Interviewer: The target is a DUF1525 domain-containing protein from a Gammaproteobacteria bacterium.

Target sequence: MSKVFRLVTVGVLLKLIAIESSASEYPELIEVFVNGSPPVIHHPSIEIHSYNVQNLGLTARTLSSQLSNLESVARRQATQRIEQDFESIKLALQAEIELHLLIDRYEIKTFPVSVVDEHLLIYGHIDIDSILTVWRQSSW

Starting minibinder: NPILIVLEVLFELLLKEIEEEKKKGELDDEDYQAFSKVYRRVQKRLEKVYGKGYGVEDAEKDFPHFFKAFLRLLLVLV

The predicted pose of the binder on its target:
Amino acid sequence: MSKVFRLVTVGVLLKLIAIESSASEYPELIEVFVNGSPPVIHHPSIEIHSYNVQNLGLTARTLSSQLSNLESVARRQATQRIEQDFESIKLALQAEIELHLLIDRYEIKTFPVSVVDEHLLIYGHIDIDSILTVWRQSSW
Amino acid sequence: NPILIVLEVLFELLLKEIEEEKKKGELDDEDYQAFSKVYRRVQKRLEKVYGKGYGVEDAEKDFPHFFKAFLRLLLVLV
Repeated sequence: MSKVFRLVTVGVLLKLIAIESSASEYPELIEVFVNGSPPVIHHPSIEIHSYNVQNLGLTARTLSSQLSNLESVARRQATQRIEQDFESIKLALQAEIELHLLIDRYEIKTFPVSVVDEHLLIYGHIDIDSILTVWRQSSW
Repeated sequence: NPILIVLEVLFELLLKEIEEEKKKGELDDEDYQAFSKVYRRVQKRLEKVYGKGYGVEDAEKDFPHFFKAFLRLLLVLV
């Protein structure tokens, strides 16, 4: 009798847990990664972040633009550019490194990609309707 | 190579800030040793490869440990 009662109780509890897990209408977070200008995506119930992967290395490329062909002059030019805006440059580098760490953390292999709730990778889709369609199928 | 010049200047200025934070006691020895090791490896690598058309994207690919140590140090300074 107690073994049958425990099996019925566990079965009912597992169904209730599954029903509660499937009750979420929307994911909490979508992060979109593209090579180029990311689309502007808004949803009232979802936090959405978009990243331009081309921003990796952008700070160093910008600072190195049109430096002198003479090394000593180029070094003085670079020093002046960096010292003038050093706090802004540090923030830009921090943002580039954080983007790199996200790509590494999620083990992203190619672009474009969308990451849902920090664990579901959807390659090739960056529009909200396609992302939600795939997410709902995998949330099953 | 203009990208190498920028990276060297940037690294020197960050090193000065790291040394100032160490003097203030706001940076522990573990973080300082991590940066010093990464700094020496990056400087040696950049000297070796930039004469061959090596770009910033190649440096970022080759030095993931540098970017991790660099982020850790920026978070301490900010």

Designer: Every structure and outcome here is a computed prediction, unconfirmed by experiment.

Interviewer: What happens when the binder takes Leu13 to Phe, Glu17 to Arg and Leu74 to Asp?

Designer: Predicted binding is weaker, so the starting design remains the incumbent. Phe13 keeps leucine's partners, but Arg17 loses the salt bridge to the target's Lys90. Asp74 picks up that lysine while abandoning the target's Leu93 and Gln94. The binder shifts, perhaps because charge replaces nonpolar packing.

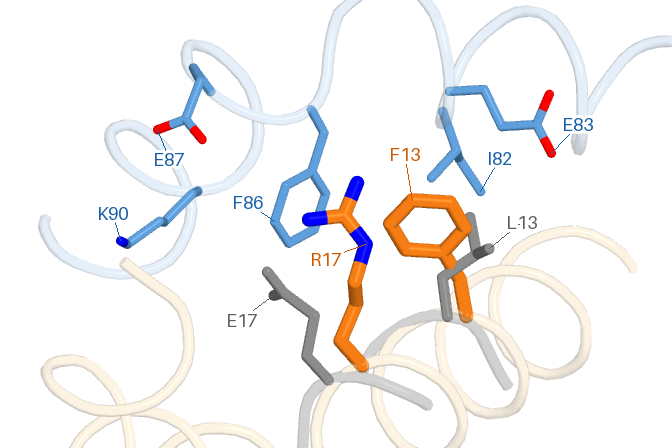
Binder Leu13 to Phe and Glu17 to Arg near target Phe86 and Lys90, with old side chains gray, new ones orange and target residues blue. Only one of the repeated predictions is pictured each time, with dashes for its possible hydrogen bonds; the text counts only contacts that most of the models share.

Interviewer: And Tyr50 to Arg, Lys68 to Arg and Leu71 to Gln?

Designer: This outperforms in silico and becomes the incumbent. In the third helix, Arg68 forms a salt bridge with the target's Asp104 and takes over its Leu101 from binder position 71, where glutamine still touches target Ile97. That may outweigh placing Arg50 near the target's similarly charged Arg75.

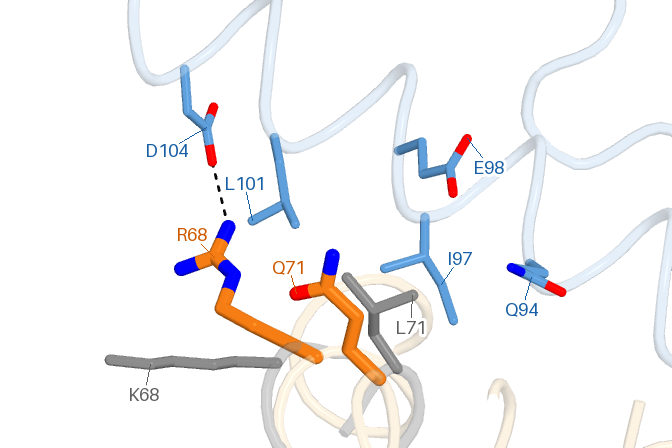
Binder Leu71 to Gln and Lys68 to Arg near target Ile97, Leu101 and Asp104.

Interviewer: What about Leu14 to Ile, Glu60 to Leu and Phe67 to Leu?

Designer: Predicted binding is essentially unchanged, and the incumbent stays. Both new leucines reach the target's His100, but the salt bridges to its Arg61 and Asp104 disappear, and Ile14 misses its Lys90. Gains and losses may cancel.

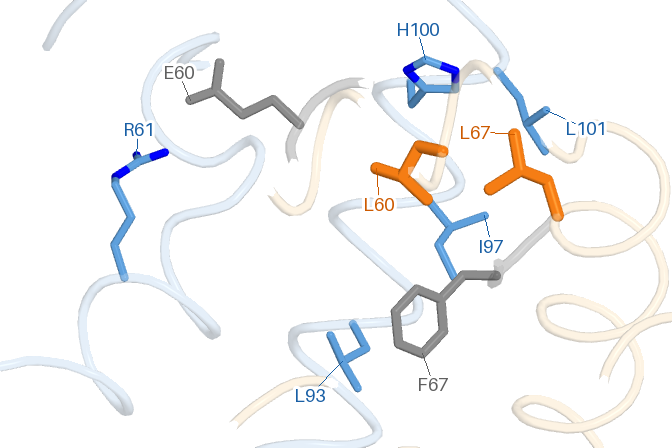
Binder Phe67 to Leu and Glu60 to Leu near target Arg61, Ile97 and His100.

Interviewer: Val6 to Arg with Pro64 to Ser?

Designer: The pair is predicted to impair binding severely and is dropped. No reliable placement of the binder emerges. Val6, in the first helix, nestled against the target's Leu63 and Ser64, where a long, charged side chain plausibly cannot fit. Pro64's contact with target His100 could also matter.

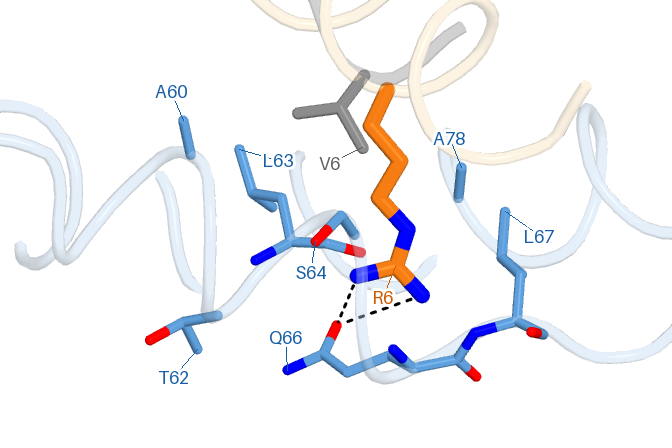
Binder Val6 to Arg near target Leu63, Ser64 and Leu67.

Interviewer: How do Ile3 to Val and Val9 to Leu fare?

Designer: They underperform badly in silico, leaving the incumbent in place. Val3 only grazes the target's Ser64, and Leu9 loses its Thr79. The binder moves, and its Leu13 and Leu14 shed contacts, suggesting that the larger residue at position 9 pushes the helix out of place.

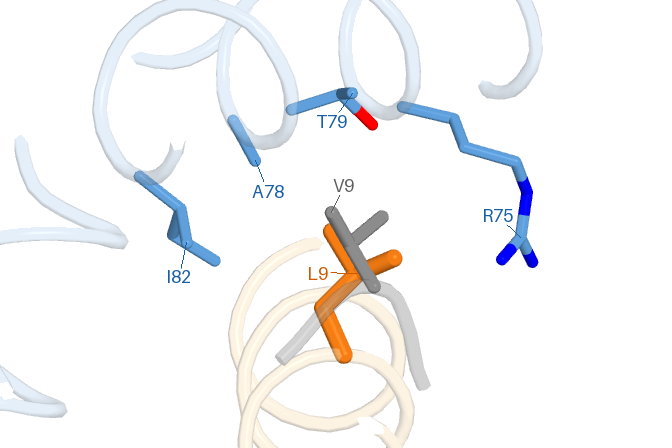
Binder Val9 to Leu near target Ala78, Thr79 and Ile82.

Interviewer: Pro2 to Ala with Glu21 to Lys?

Designer: That is computed to be favorable, and both carry forward. Ala2 keeps the target's Leu67 but releases its Ser64, while position 21 has no consistent contact either way. Binder Arg50 gains a salt bridge to target Glu71, which may help, though the direct contacts explain little.

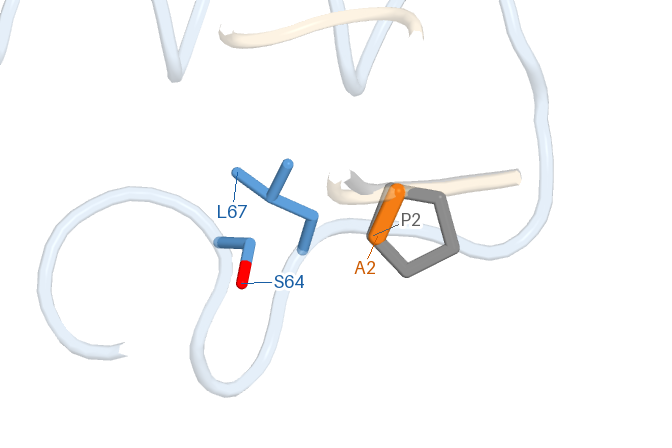
Binder Pro2 to Ala near target Ser64 and Leu67.

Interviewer: What comes of Ile3 to Lys, Phe63 to Leu and Leu74 to Val?

Designer: Predicted binding is weaker, so none is kept. Lys3 leaves the target's Ala60 and Ser64 for its positively charged Arg61, which loses binder Val56 and Glu60. Leu63 no longer reaches target Leu93. Val74 adds target Ile97, apparently without compensating.

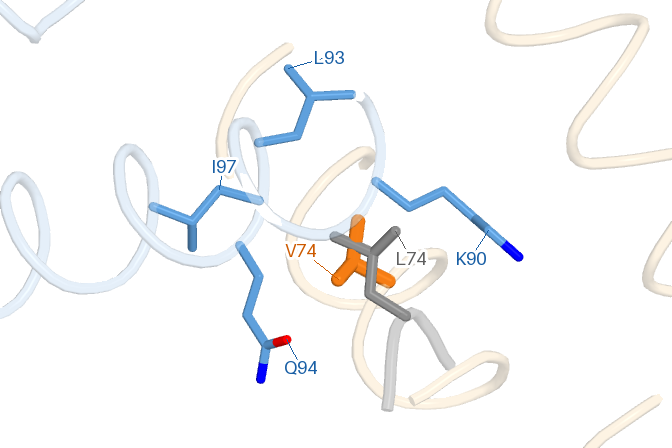
Binder Leu74 to Val near target Gln94 and Ile97.

Interviewer: And Leu13 to Ala, Val56 to Glu and Leu74 to Val?

Designer: The result is computed to be neutral, and the incumbent holds. Ala13 retains the target's Phe86 but loses its Ile82 and Glu83. Glu56 still leans on target Arg61, and Val74 on target Gln94. Bulk at position 13 seems dispensable in this combination.

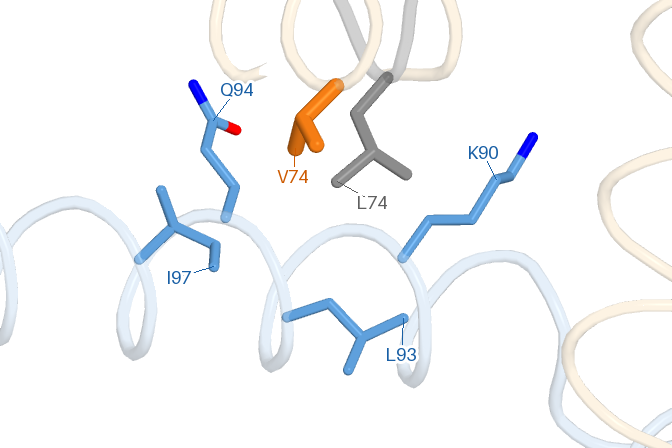
Binder Leu74 to Val near target Leu93 and Gln94.

Interviewer: Ile3 to Ala with Pro64 to Ala?

Designer: They perform about level in silico and are not adopted. Ala3 merely brushes the target's Ser64, while Ala64 preserves the contact with its His100. This tolerance points toward Arg6 and Leu9 as the likelier causes of the earlier large losses.

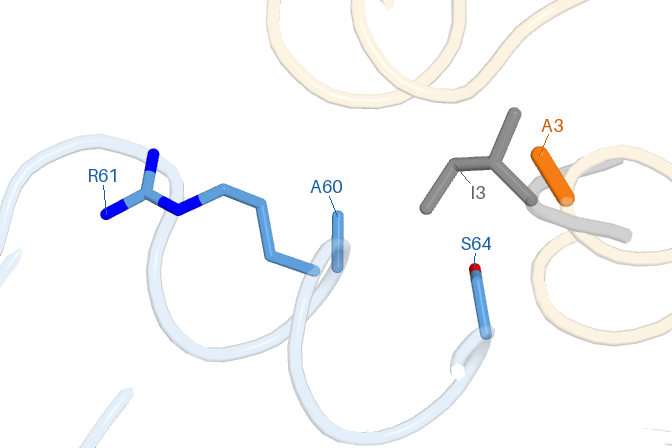
Binder Ile3 to Ala near target Ala60 and Ser64.

Interviewer: What about Leu13 to Val, Glu60 to His and Pro64 to Gln?

Designer: These are computed to be unfavorable and are discarded. Val13 and Gln64 keep their predecessors' partners. His60 exchanges the salt bridge with the target's Arg61 for a hydrogen bond, a possible cost, although an earlier variant lost that bridge without a net penalty.

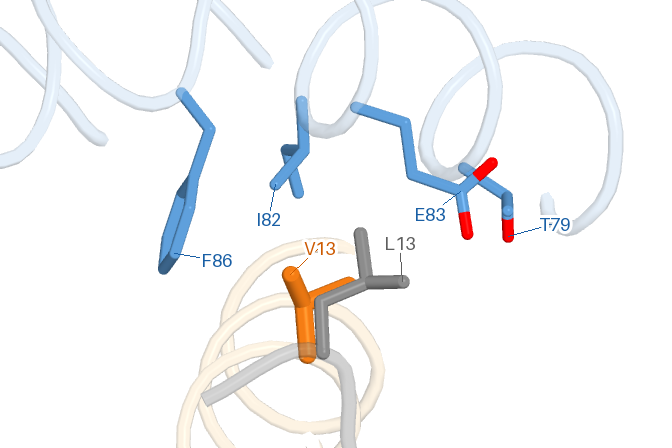
Binder Leu13 to Val near target Ile82, Glu83 and Phe86.

Interviewer: Leu7 to His, Glu17 to Asp and Val78 to Gln?

Designer: The set is predicted to improve binding, giving a new incumbent. The shorter Asp17 keeps the salt bridge to the target's Lys90, touches its Phe86 and no longer crowds its acidic Glu87, plausibly easing repulsion. His7 hardly meets the target, and Gln78 gives up the terminal valine's contacts. No substitution can be credited alone.

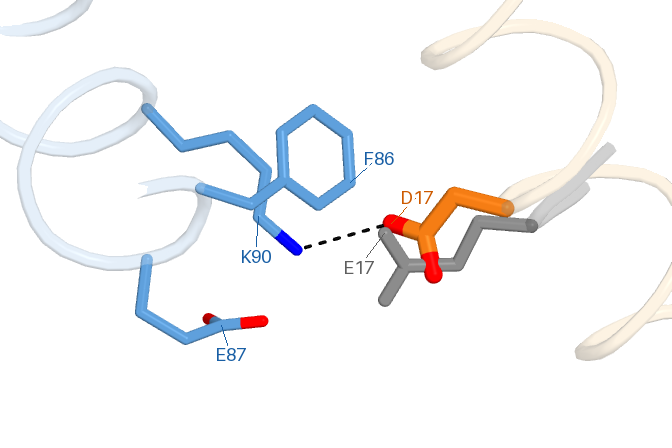
Binder Glu17 to Asp near target Phe86, Glu87 and Lys90.

Interviewer: How about Leu13 to Met, Ile18 to Ala and Phe67 to Asp?

Designer: They underperform in silico, so the incumbent stands. Asp67 trades the ring's contact with the target's Ile97 for a place beside its Glu96, likely a repulsive pairing. Met13 loses target Ile82, and position 18 stays off the interface.

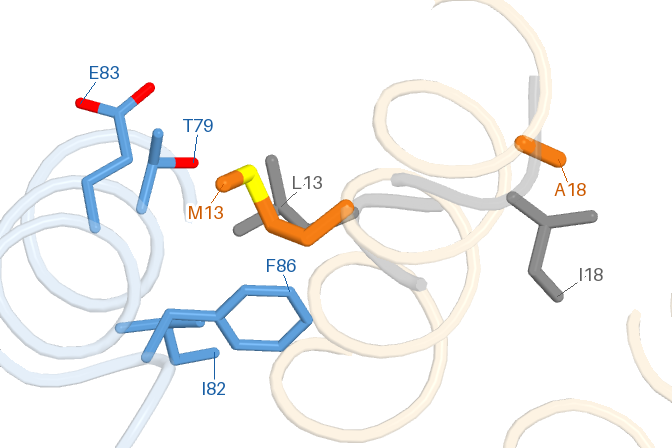
Binder Leu13 to Met and Ile18 to Ala, with target Ile82, Glu83 and Phe86.

Interviewer: Ile3 to Leu with Leu46 to Gln?

Designer: Predicted binding is far weaker, and both are dropped. Leu3 still touches the target's Ala60, and position 46, in the second helix, has no stable target contact before or after. Yet contacts with target Arg61 and Leu93 vanish elsewhere. Glutamine may disturb the binder's own packing, but that is conjecture.

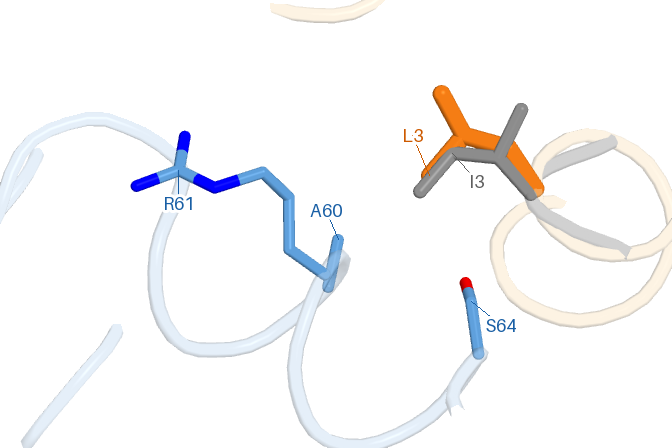
Binder Ile3 to Leu near target Ala60 and Arg61.

Interviewer: And Leu13 to Met, Arg72 to Glu and Leu74 to Val?

Designer: This is computed to be strongly unfavorable and is set aside. Met13 keeps leucine's partners, Val74 adds the target's Ile97, and position 72 remains off the interface. These contacts do not explain the drop.

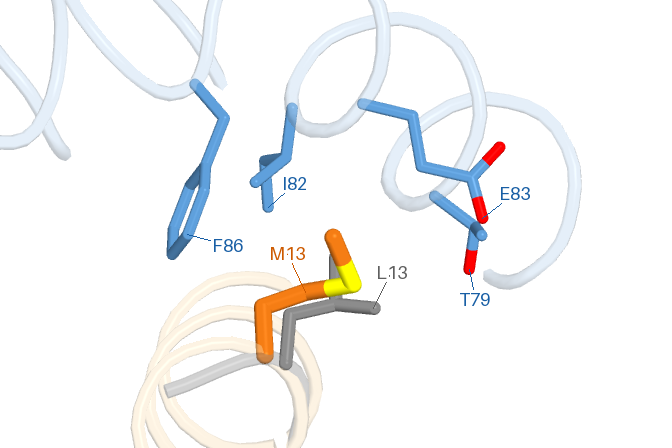
Binder Leu13 to Met near target Ile82, Glu83 and Phe86.

Interviewer: What follows from Leu14 to Gln, Glu60 to Met and Phe63 to Trp?

Designer: They are predicted to impair binding, and the incumbent remains. Gln14 loses the target's Lys90, and Met60 swaps the bridge to its Arg61 for contact with its Leu56. Trp63 exchanges target Glu96 for Leu93. The new nonpolar contacts seem insufficient to cover the losses.

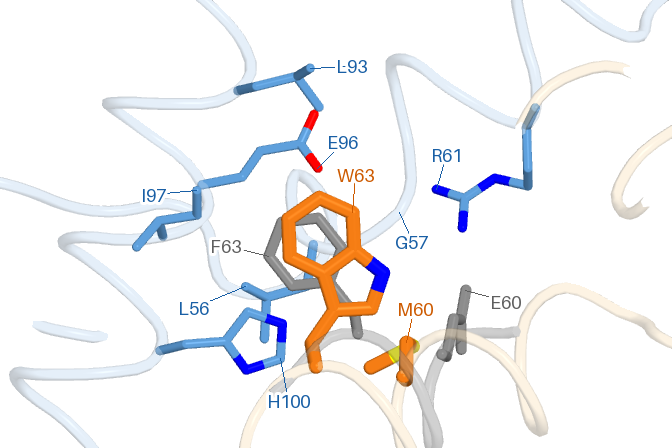
Binder Phe63 to Trp and Glu60 to Met near target Leu56, Arg61, Leu93 and Ile97.

Interviewer: Glu8 to Ser, Leu14 to Phe and Leu77 to Gln?

Designer: The trial underperforms in silico and is not kept. Ser8 hydrogen-bonds to the target's Arg75, whose salt bridge passes to binder Glu12. Phe14 adds target Leu93, but Gln77 nearly releases target Lys90, and binder Phe63 loses target Glu96 and Ile97. Looser packing along the third helix may be responsible.

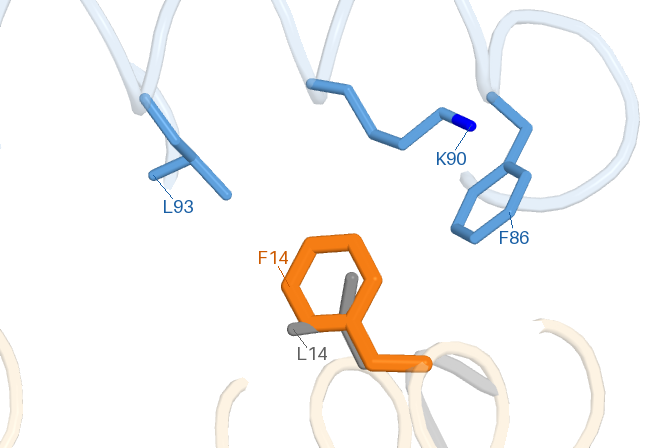
Binder Leu14 to Phe near target Phe86, Lys90 and Leu93.

Interviewer: Which design is best overall?

Designer: The incumbent carrying Ala2, His7, Asp17, Lys21, Arg50, Arg68, Gln71 and Gln78. Its modelled interface is confident, and its predicted binding is far stronger than the starting design's.

Final sequence: NAILIVHEVLFELLLKDIEEKKKKGELDDEDYQAFSKVYRRVQKRLEKVRGKGYGVEDAEKDFPHFFRAFQRLLLVLQ

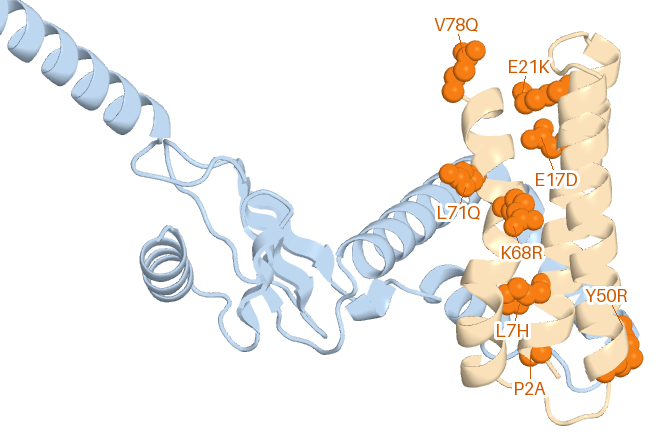
The final complex, with the target pale blue, the binder pale orange and side chains differing from the start as orange spheres.

Interviewer: What does this target want from a binder?

Designer: The predictions favor a nonpolar stripe along the binder's first helix. Compact valines at 6 and 9 meet the target's Leu63 and Ala78 respectively, while leucines at 10, 13 and 14 cover its Ile82, Phe86 and Leu93. On the third helix, they favor phenylalanines at 63 and 67 against target Ile97, with leucines at 74 and 77 against target Gln94 and Lys90. Acidic binder residues at 8, 17 and 60 pair with the target's Arg75, Lys90 and Arg61.

They disfavor combinations that enlarge binder positions 6 or 9, put arginine at 17, or place aspartate at 67 or 74. Even changes off the interface, at 46 and 72, accompany large predicted losses. Because the substitutions always come in groups, each preference remains an inference.